Researcher: The target is ribonuclease Z from Flavobacteriia, possibly just one domain of it. What is the site like?

Modeller: It is a largely helical surface mixing acidic and hydrophobic side chains, with a short strand and adjoining loops.

Researcher: The target sequence is: MIIEKTDIATVIRNEKLSILDFFSNFSKNYAKFKNENLILDFSKSKGVDKENILLFLPIVKQHKNNGRSIVIILNEIEADNFPDEIIVVPTLVEGIDIIEMENIERDLGF

The starting minibinder, 76 residues long, is: MSRYLARRLAFVIVAYAVATGEEDEAEELLRRVGKDRRFARYVRRYSSPRGRAYLRDPELRERIKRFARRVLRRLR

Predicted starting complex, target first:
Amino acid sequence: MIIEKTDIATVIRNEKLSILDFFSNFSKNYAKFKNENLILDFSKSKGVDKENILLFLPIVKQHKNNGRSIVIILNEIEADNFPDEIIVVPTLVEGIDIIEMENIERDLGF
Amino acid sequence: MSRYLARRLAFVIVAYAVATGEEDEAEELLRRVGKDRRFARYVRRYSSPRGRAYLRDPELRERIKRFARRVLRRLR
Repeated sequence: MIIEKTDIATVIRNEKLSILDFFSNFSKNYAKFKNENLILDFSKSKGVDKENILLFLPIVKQHKNNGRSIVIILNEIEADNFPDEIIVVPTLVEGIDIIEMENIERDLGF
Repeated sequence: MSRYLARRLAFVIVAYAVATGEEDEAEELLRRVGKDRRFARYVRRYSSPRGRAYLRDPELRERIKRFARRVLRRLR
């Protein structure tokens, strides 16, 4: 897992792990990220399918309950194939836009 | 159109039109995105009194305008 902290979010990239192994490592370390906006970048991940991404649903729900954003970068699968809680966008630029929009929504009381 | 694009466009269109009075540009964008039901849902959400609360906060209004302009530039 490659970790980059930015002003708006912590970006966690996967290049070499299976999504299952990434999920295991991320889950084990989740406590240190629970109060940050997160981008999980799977753009270089191989063999990613819908079922792999659905593993994240409980953590995504928990993270939203913490009042923070979590967005997945994945360019191979249509976002509409996932529950509304799971935010999948094709590029990092779009992920940052979503997080900034959600920061504004929270300030509006949404 | 994905639901996240629809959400961003609805937010941008409503915020921009309300903040600036530039309804013609907002209407053109509405025509291009068509009749997507998720788009209509987000337009209603951001047109609500809660979504319009930024009109009472100049700093938040400025943040929303900068965000909207950035997103609109990328969509071209």

Modeller: Every structure and outcome here is predicted by a model, with no binding measurements behind it.

Researcher: Call the best design so far the template. What about L60V with R63L? On binder helix 4, Leu60 rests against target Leu108, and Arg63 forms a salt bridge with target Asp107.

Modeller: That mutant scores below the template and cannot be placed reliably. Shortening a hydrophobic contact or removing a charge pair could each be responsible.

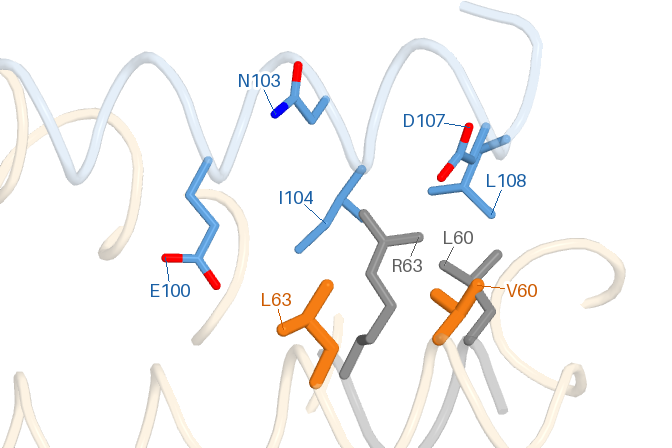
R63L and L60V, laid onto the earlier pose, with old side chains gray, new ones orange and target residues, including Asp107 and Leu108, blue. The close-ups each come from a single predicted structure, whose polar contacts are dashed; the discussion ignores those that don't recur across predictions.

Researcher: And R3F, R8Y and R63M? Besides Arg63, these replace two helix 1 arginines. Arg3 hydrogen-bonds to the target backbone at Ala79, Phe82, Pro83 and Ile86 and pairs with Asp80 and Asp84; Arg8 meets target Glu94, Asp97 and Met101.

Modeller: The combination is computed to be unfavorable. Its pose is uncertain, but losing three positive charges probably suits this acidic surface poorly.

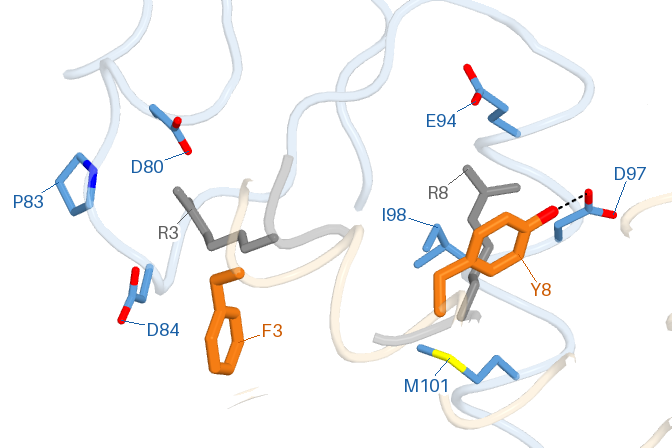
R3F and R8Y near target Asp80, Asp84, Glu94 and Asp97.

Researcher: What of P49R with A53M, on binder helix 3? Pro49 has no consistent contact, and Ala53 only grazes target Leu108.

Modeller: This mutant comes out ahead in the prediction and becomes the template. Both new side chains lie against target Phe110. Covering that ring with longer chains may outweigh two losses: binder Arg8's bridge to Asp97 and binder Arg50's hydrogen bond to the Gly109 backbone.

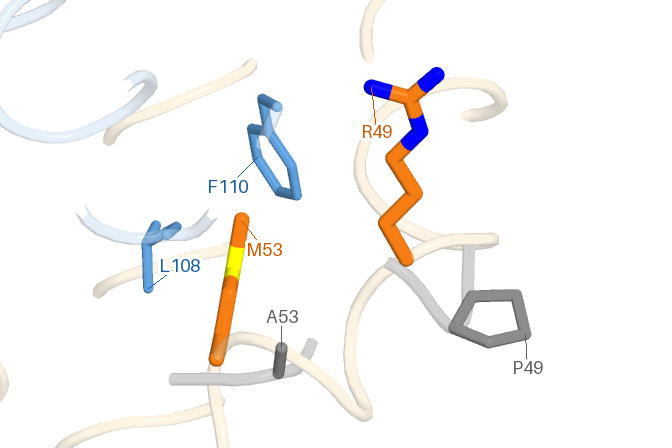
A53M and P49R beside target Leu108 and Phe110.

Researcher: How does Y4W fare? Binder Tyr4, on helix 1, touches target Ala79, Ile87 and Val89 and hydrogen-bonds to the backbone of Asp84 and Ile86.

Modeller: It scores far above the template and is kept. Trp4 sits against target Asp84, Ile87 and Val89 without those hydrogen bonds, suggesting that a broad ring over the hydrophobic strand is worth more than the hydroxyl.

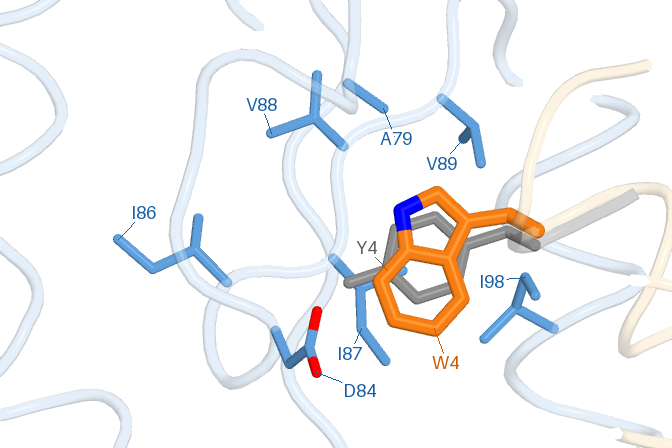
Y4W with target Asp84, Ile87, Val89 and their neighbors.

Researcher: Take R3H, R63Q and V71R. Binder Arg3 holds the target backbone and Asp84, Arg63 pairs with Asp107, and Val71 on helix 4 brushes Asp97.

Modeller: By the model, this mutant is much less likely to bind. His3 merely touches target Asp84, Gln63 meets Ile104, and binder Trp4 trades Asp84 and Ile87 for Ile98. Arg71 gains bridges to target Asp97 and Glu100, apparently too little to replace the lost polar contacts.

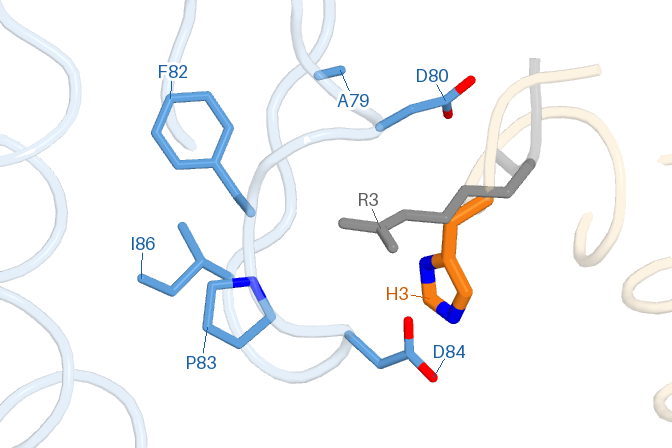
R3H near target Ala79, Phe82, Pro83 and Asp84.

Researcher: What about R3F with R49M? Binder Arg3 has those same partners, and Arg49 leans on target Phe110.

Modeller: The pair falls far behind in the prediction. Met49 still reaches Phe110, although binder Met53 shifts from it to Leu108. Phe3 finds no lasting partner, plausibly because its ring offers neither charge nor hydrogen bond donors.

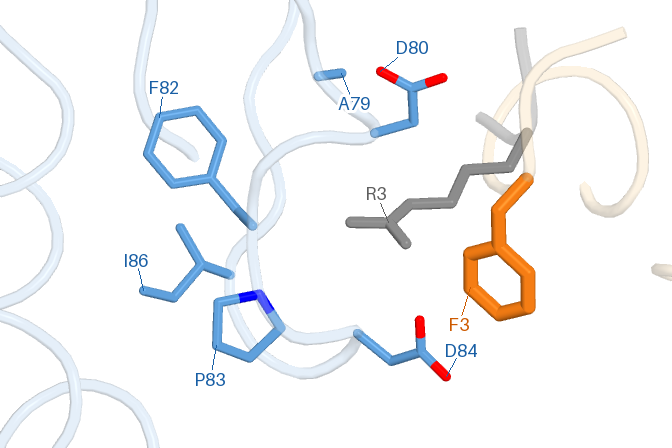
R3F near target Ala79, Phe82, Pro83 and Asp84.

Researcher: And R7H with V71K? Binder Arg7, on helix 1, lies along target Met101 and bridges to Glu102 and Glu105, while Val71 skims Asp97.

Modeller: That is computed to be strongly unfavorable, and no dependable pose emerges. Histidine, shorter and mostly neutral, probably cannot span both glutamates, though Lys71 may contribute.

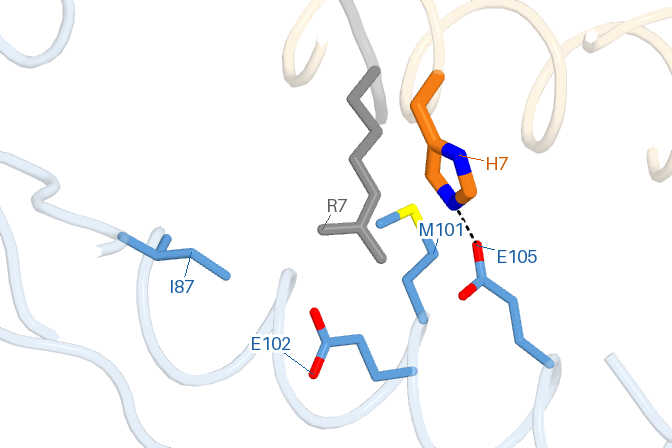
R7H facing target Met101, Glu102 and Glu105.

Researcher: What does R31E do alone? Arg31, on binder helix 2, has no persistent target contact.

Modeller: It scores about level with the template, which stays. Glu31 makes no regular contact either, which may explain why reversing the charge is tolerated.

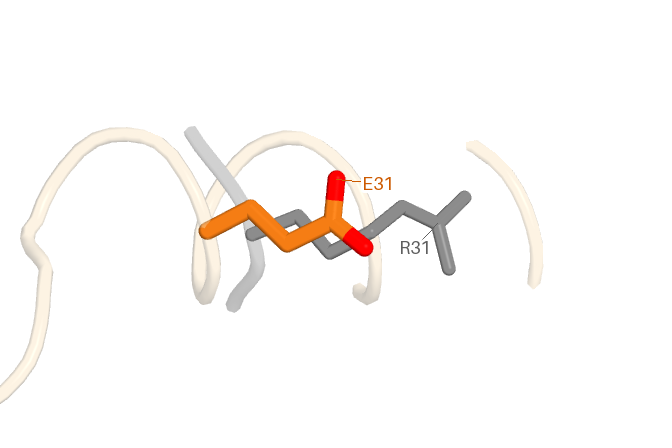
R31E, with no target residue close enough to draw.

Researcher: And I64F? Ile64, on binder helix 4, nestles against target Ile104 and Leu108.

Modeller: The mutant scores far below the template. Phe64 keeps Ile104 but loses Leu108. Both side chains are hydrophobic, so shape seems to matter, with branched isoleucine fitting better than a flat ring.

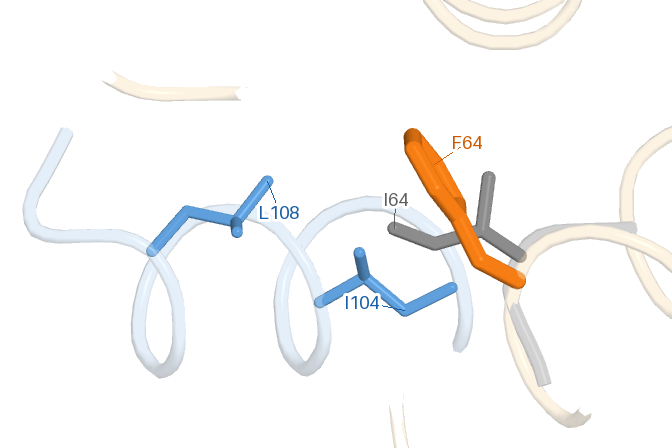
I64F beside target Ile104 and Leu108.

Researcher: Consider E27A, R31E and R56A. The first two are on binder helix 2, the third is in a loop, and none of the old residues steadily touches the target.

Modeller: Together they are computed to be favorable, and all carry forward. Ala56 just reaches target Leu108, binder Leu55 loses its contact there, and the other two remain off the interface. These contacts don't explain the gain.

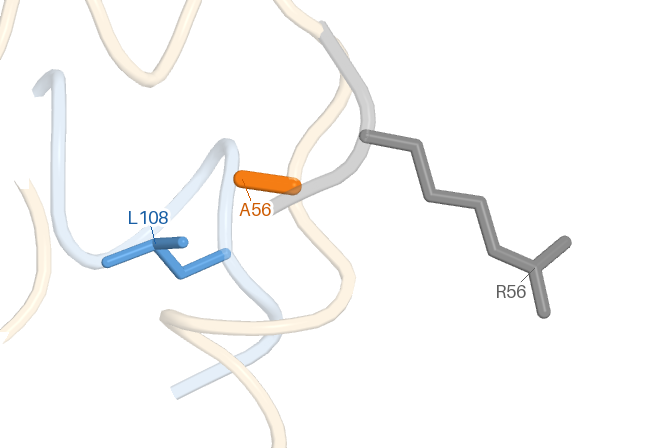
R56A near target Leu108, with the old binder laid onto the new pose.

Researcher: What about R8M, L60Y and R70E? Binder Arg8 pairs with target Glu94 and Asp97, Leu60 touches Asp107 and Leu108, and Arg70 on helix 4 pairs with Glu100.

Modeller: This one comes out far behind in the prediction, with no trustworthy placement. Removing salt bridges and putting a carboxylate near target Glu100 are plausible causes, but the substitutions cannot be separated.

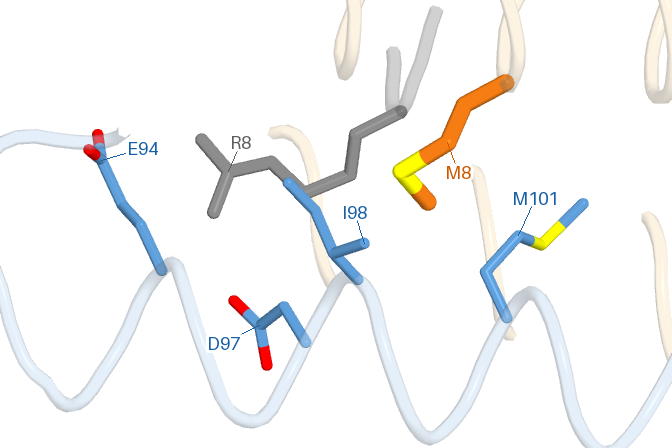
R8M near target Glu94, Asp97 and Met101.

Researcher: How about F11E with V71A? Binder Phe11, on helix 1, covers target Met101, Ile104 and Glu105; Val71 hardly reaches Asp97.

Modeller: Binding is much less likely, by the model, and the pose is unresolved. Glutamate would presumably put a negative charge against hydrophobic side chains and another acid.

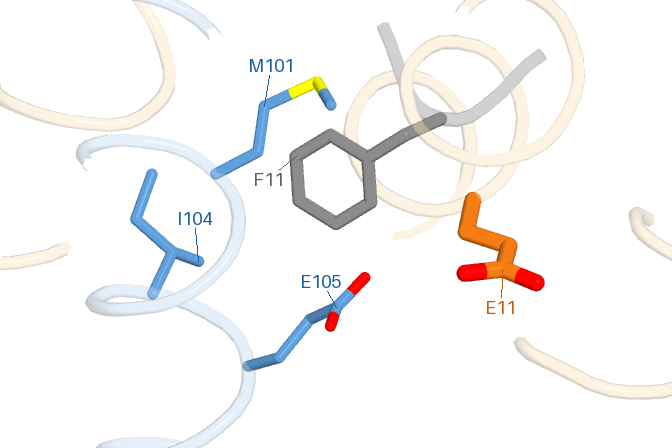
F11E facing target Met101, Ile104 and Glu105.

Researcher: And F11A with L60K? Binder Phe11 covers that same patch, and Leu60 meets target Asp107 and Leu108.

Modeller: They score far below the template, without a settled pose. Alanine could leave a hollow where the ring was, and lysine may suit target Leu108 less well than leucine does.

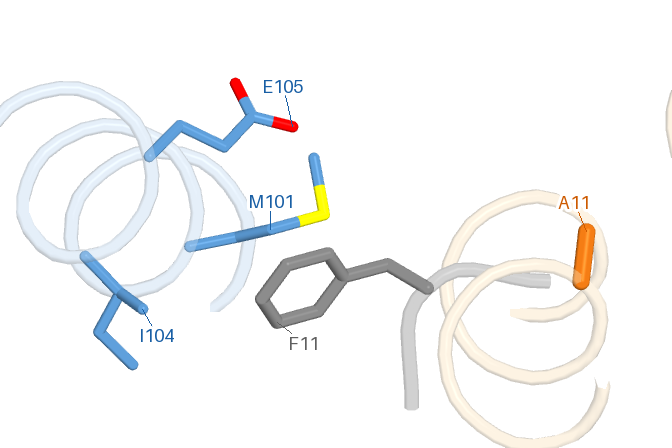
F11A, laid onto the earlier pose, with target Met101, Ile104 and Glu105.

Researcher: What happens with A19V and E31R? Neither Ala19, on binder helix 1, nor Glu31 has a stable target contact.

Modeller: The mutant is more likely to bind, by the model, and becomes the template. Neither new residue engages the target, so contacts offer no explanation. The earlier neutral result at position 31 hints at Val19, but that was in a different template.

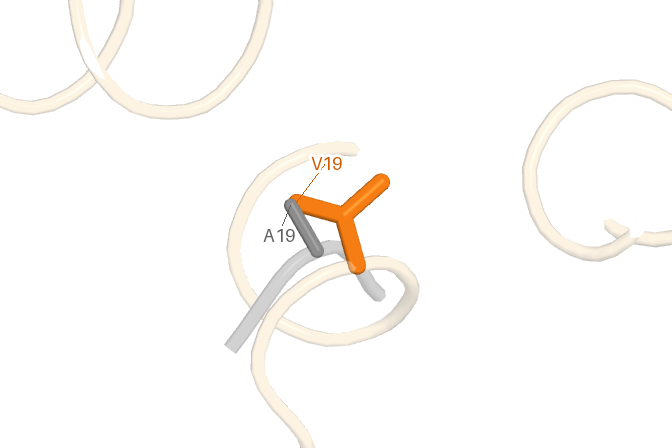
A19V, with no target residue near enough to show.

Researcher: And S2Y with F11Y? Binder Ser2 is in a loop with no regular partner, while Phe11 sits on target Met101, Ile104 and Glu105.

Modeller: The pair is computed to be highly unfavorable and gives no reliable pose. Burying an added hydroxyl at position 11 may be costly, although Tyr2 could also be responsible.

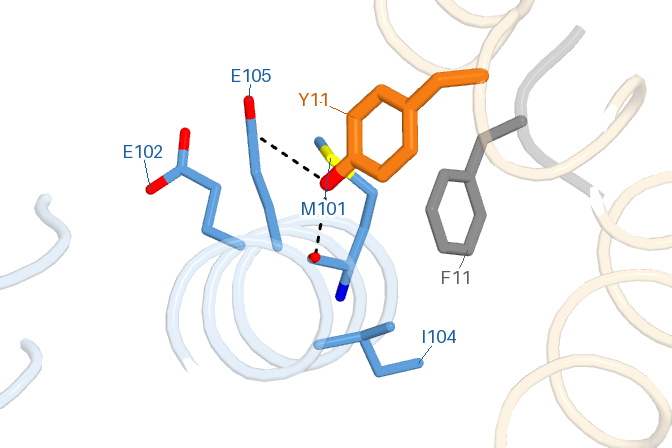
F11Y among target Met101, Glu102, Ile104 and Glu105.

Researcher: What of R7A with R49H? Binder Arg7 engages target Met101, Glu102 and Glu105, and Arg49 touches Phe110.

Modeller: In the prediction, that lands far behind. Ala7 only grazes Met101, and both His49 and binder Met53 are off Phe110. Losing the salt bridges and uncovering the ring may both count.

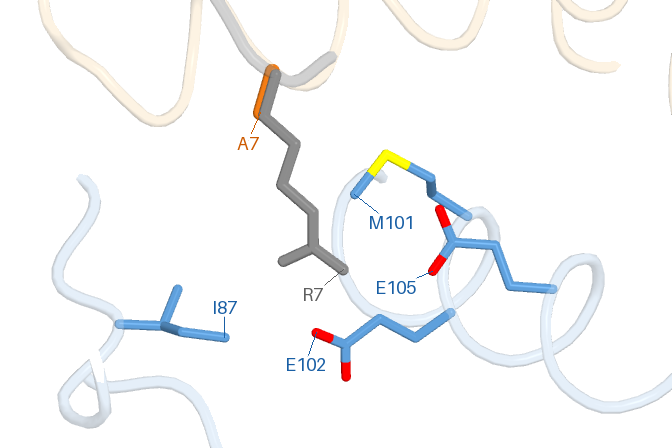
R7A facing target Met101, Glu102 and Glu105.

Researcher: And L9I? Leu9, on binder helix 1, makes no sustained target contact.

Modeller: It scores far below the template. Ile9 also stays off the interface, yet binder Arg52 and Met53 lose target Phe110, and binder Ile64 loses Leu108. Branching closer to the backbone may disturb how the binder's helices fit together.

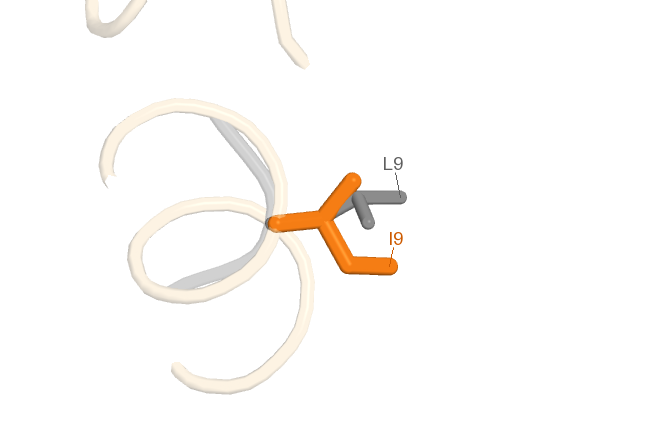
L9I, with no target residue within drawing range.

Researcher: What about R3A, F11V and I64K? Binder Arg3 holds the target backbone, Asp80 and Asp84; Phe11 covers Met101, Ile104 and Glu105; Ile64 meets Ile104 and Leu108.

Modeller: By the model, this mutant is far less likely to bind, and its placement is uncertain. It probably suffers from some mix of lost polar contacts, reduced packing and a charge facing hydrophobic residues.

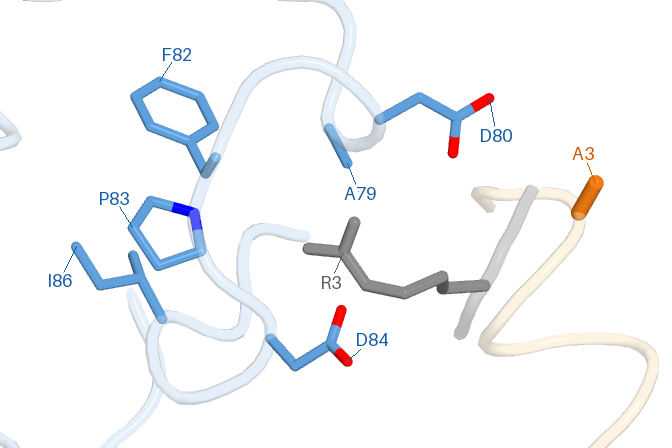
R3A near target Ala79, Asp80, Phe82, Pro83 and Asp84.

Researcher: Which design is best overall?

Modeller: The one carrying Y4W, A19V, E27A, P49R, A53M and R56A, with position 31 back to arginine. It scores far above the start and has a confidently predicted interface. Its sequence is: MSRWLARRLAFVIVAYAVVTGEEDEAAELLRRVGKDRRFARYVRRYSSRRGRMYLADPELRERIKRFARRVLRRLR

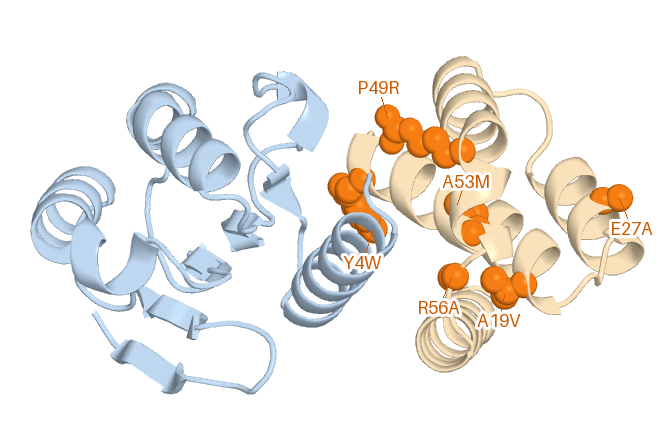
The final complex, with the target pale blue, the binder pale orange and side chains that differ from the start as orange spheres.

Researcher: What does this target want from a binder?

Modeller: The predictions favor hydrophobic packing surrounded by arginines. Binder Trp4, the one substitution giving a large gain alone, ends up against target Val89. Binder Phe11 and Phe67 cover target Met101 and Ile104, while aliphatic Leu60 and Ile64 meet Leu108. Long side chains at binder positions 49 and 53, favored as a pair, reach target Phe110.

Around these, binder Arg3 grips the target backbone, Asp80 and Asp84, Arg7 pairs with Glu102 and Glu105, and Arg8 with Glu94 and Asp97. Binder Arg63, Arg70 and Arg74 add bridges to target Asp107, Glu100 and Asp97, respectively.

The predictions argue against replacing Phe11 or stripping the interface arginines, though that evidence comes from combined substitutions. They also disfavor phenylalanine at binder position 64 and isoleucine at position 9, so side-chain shape appears to matter both at the interface and behind it.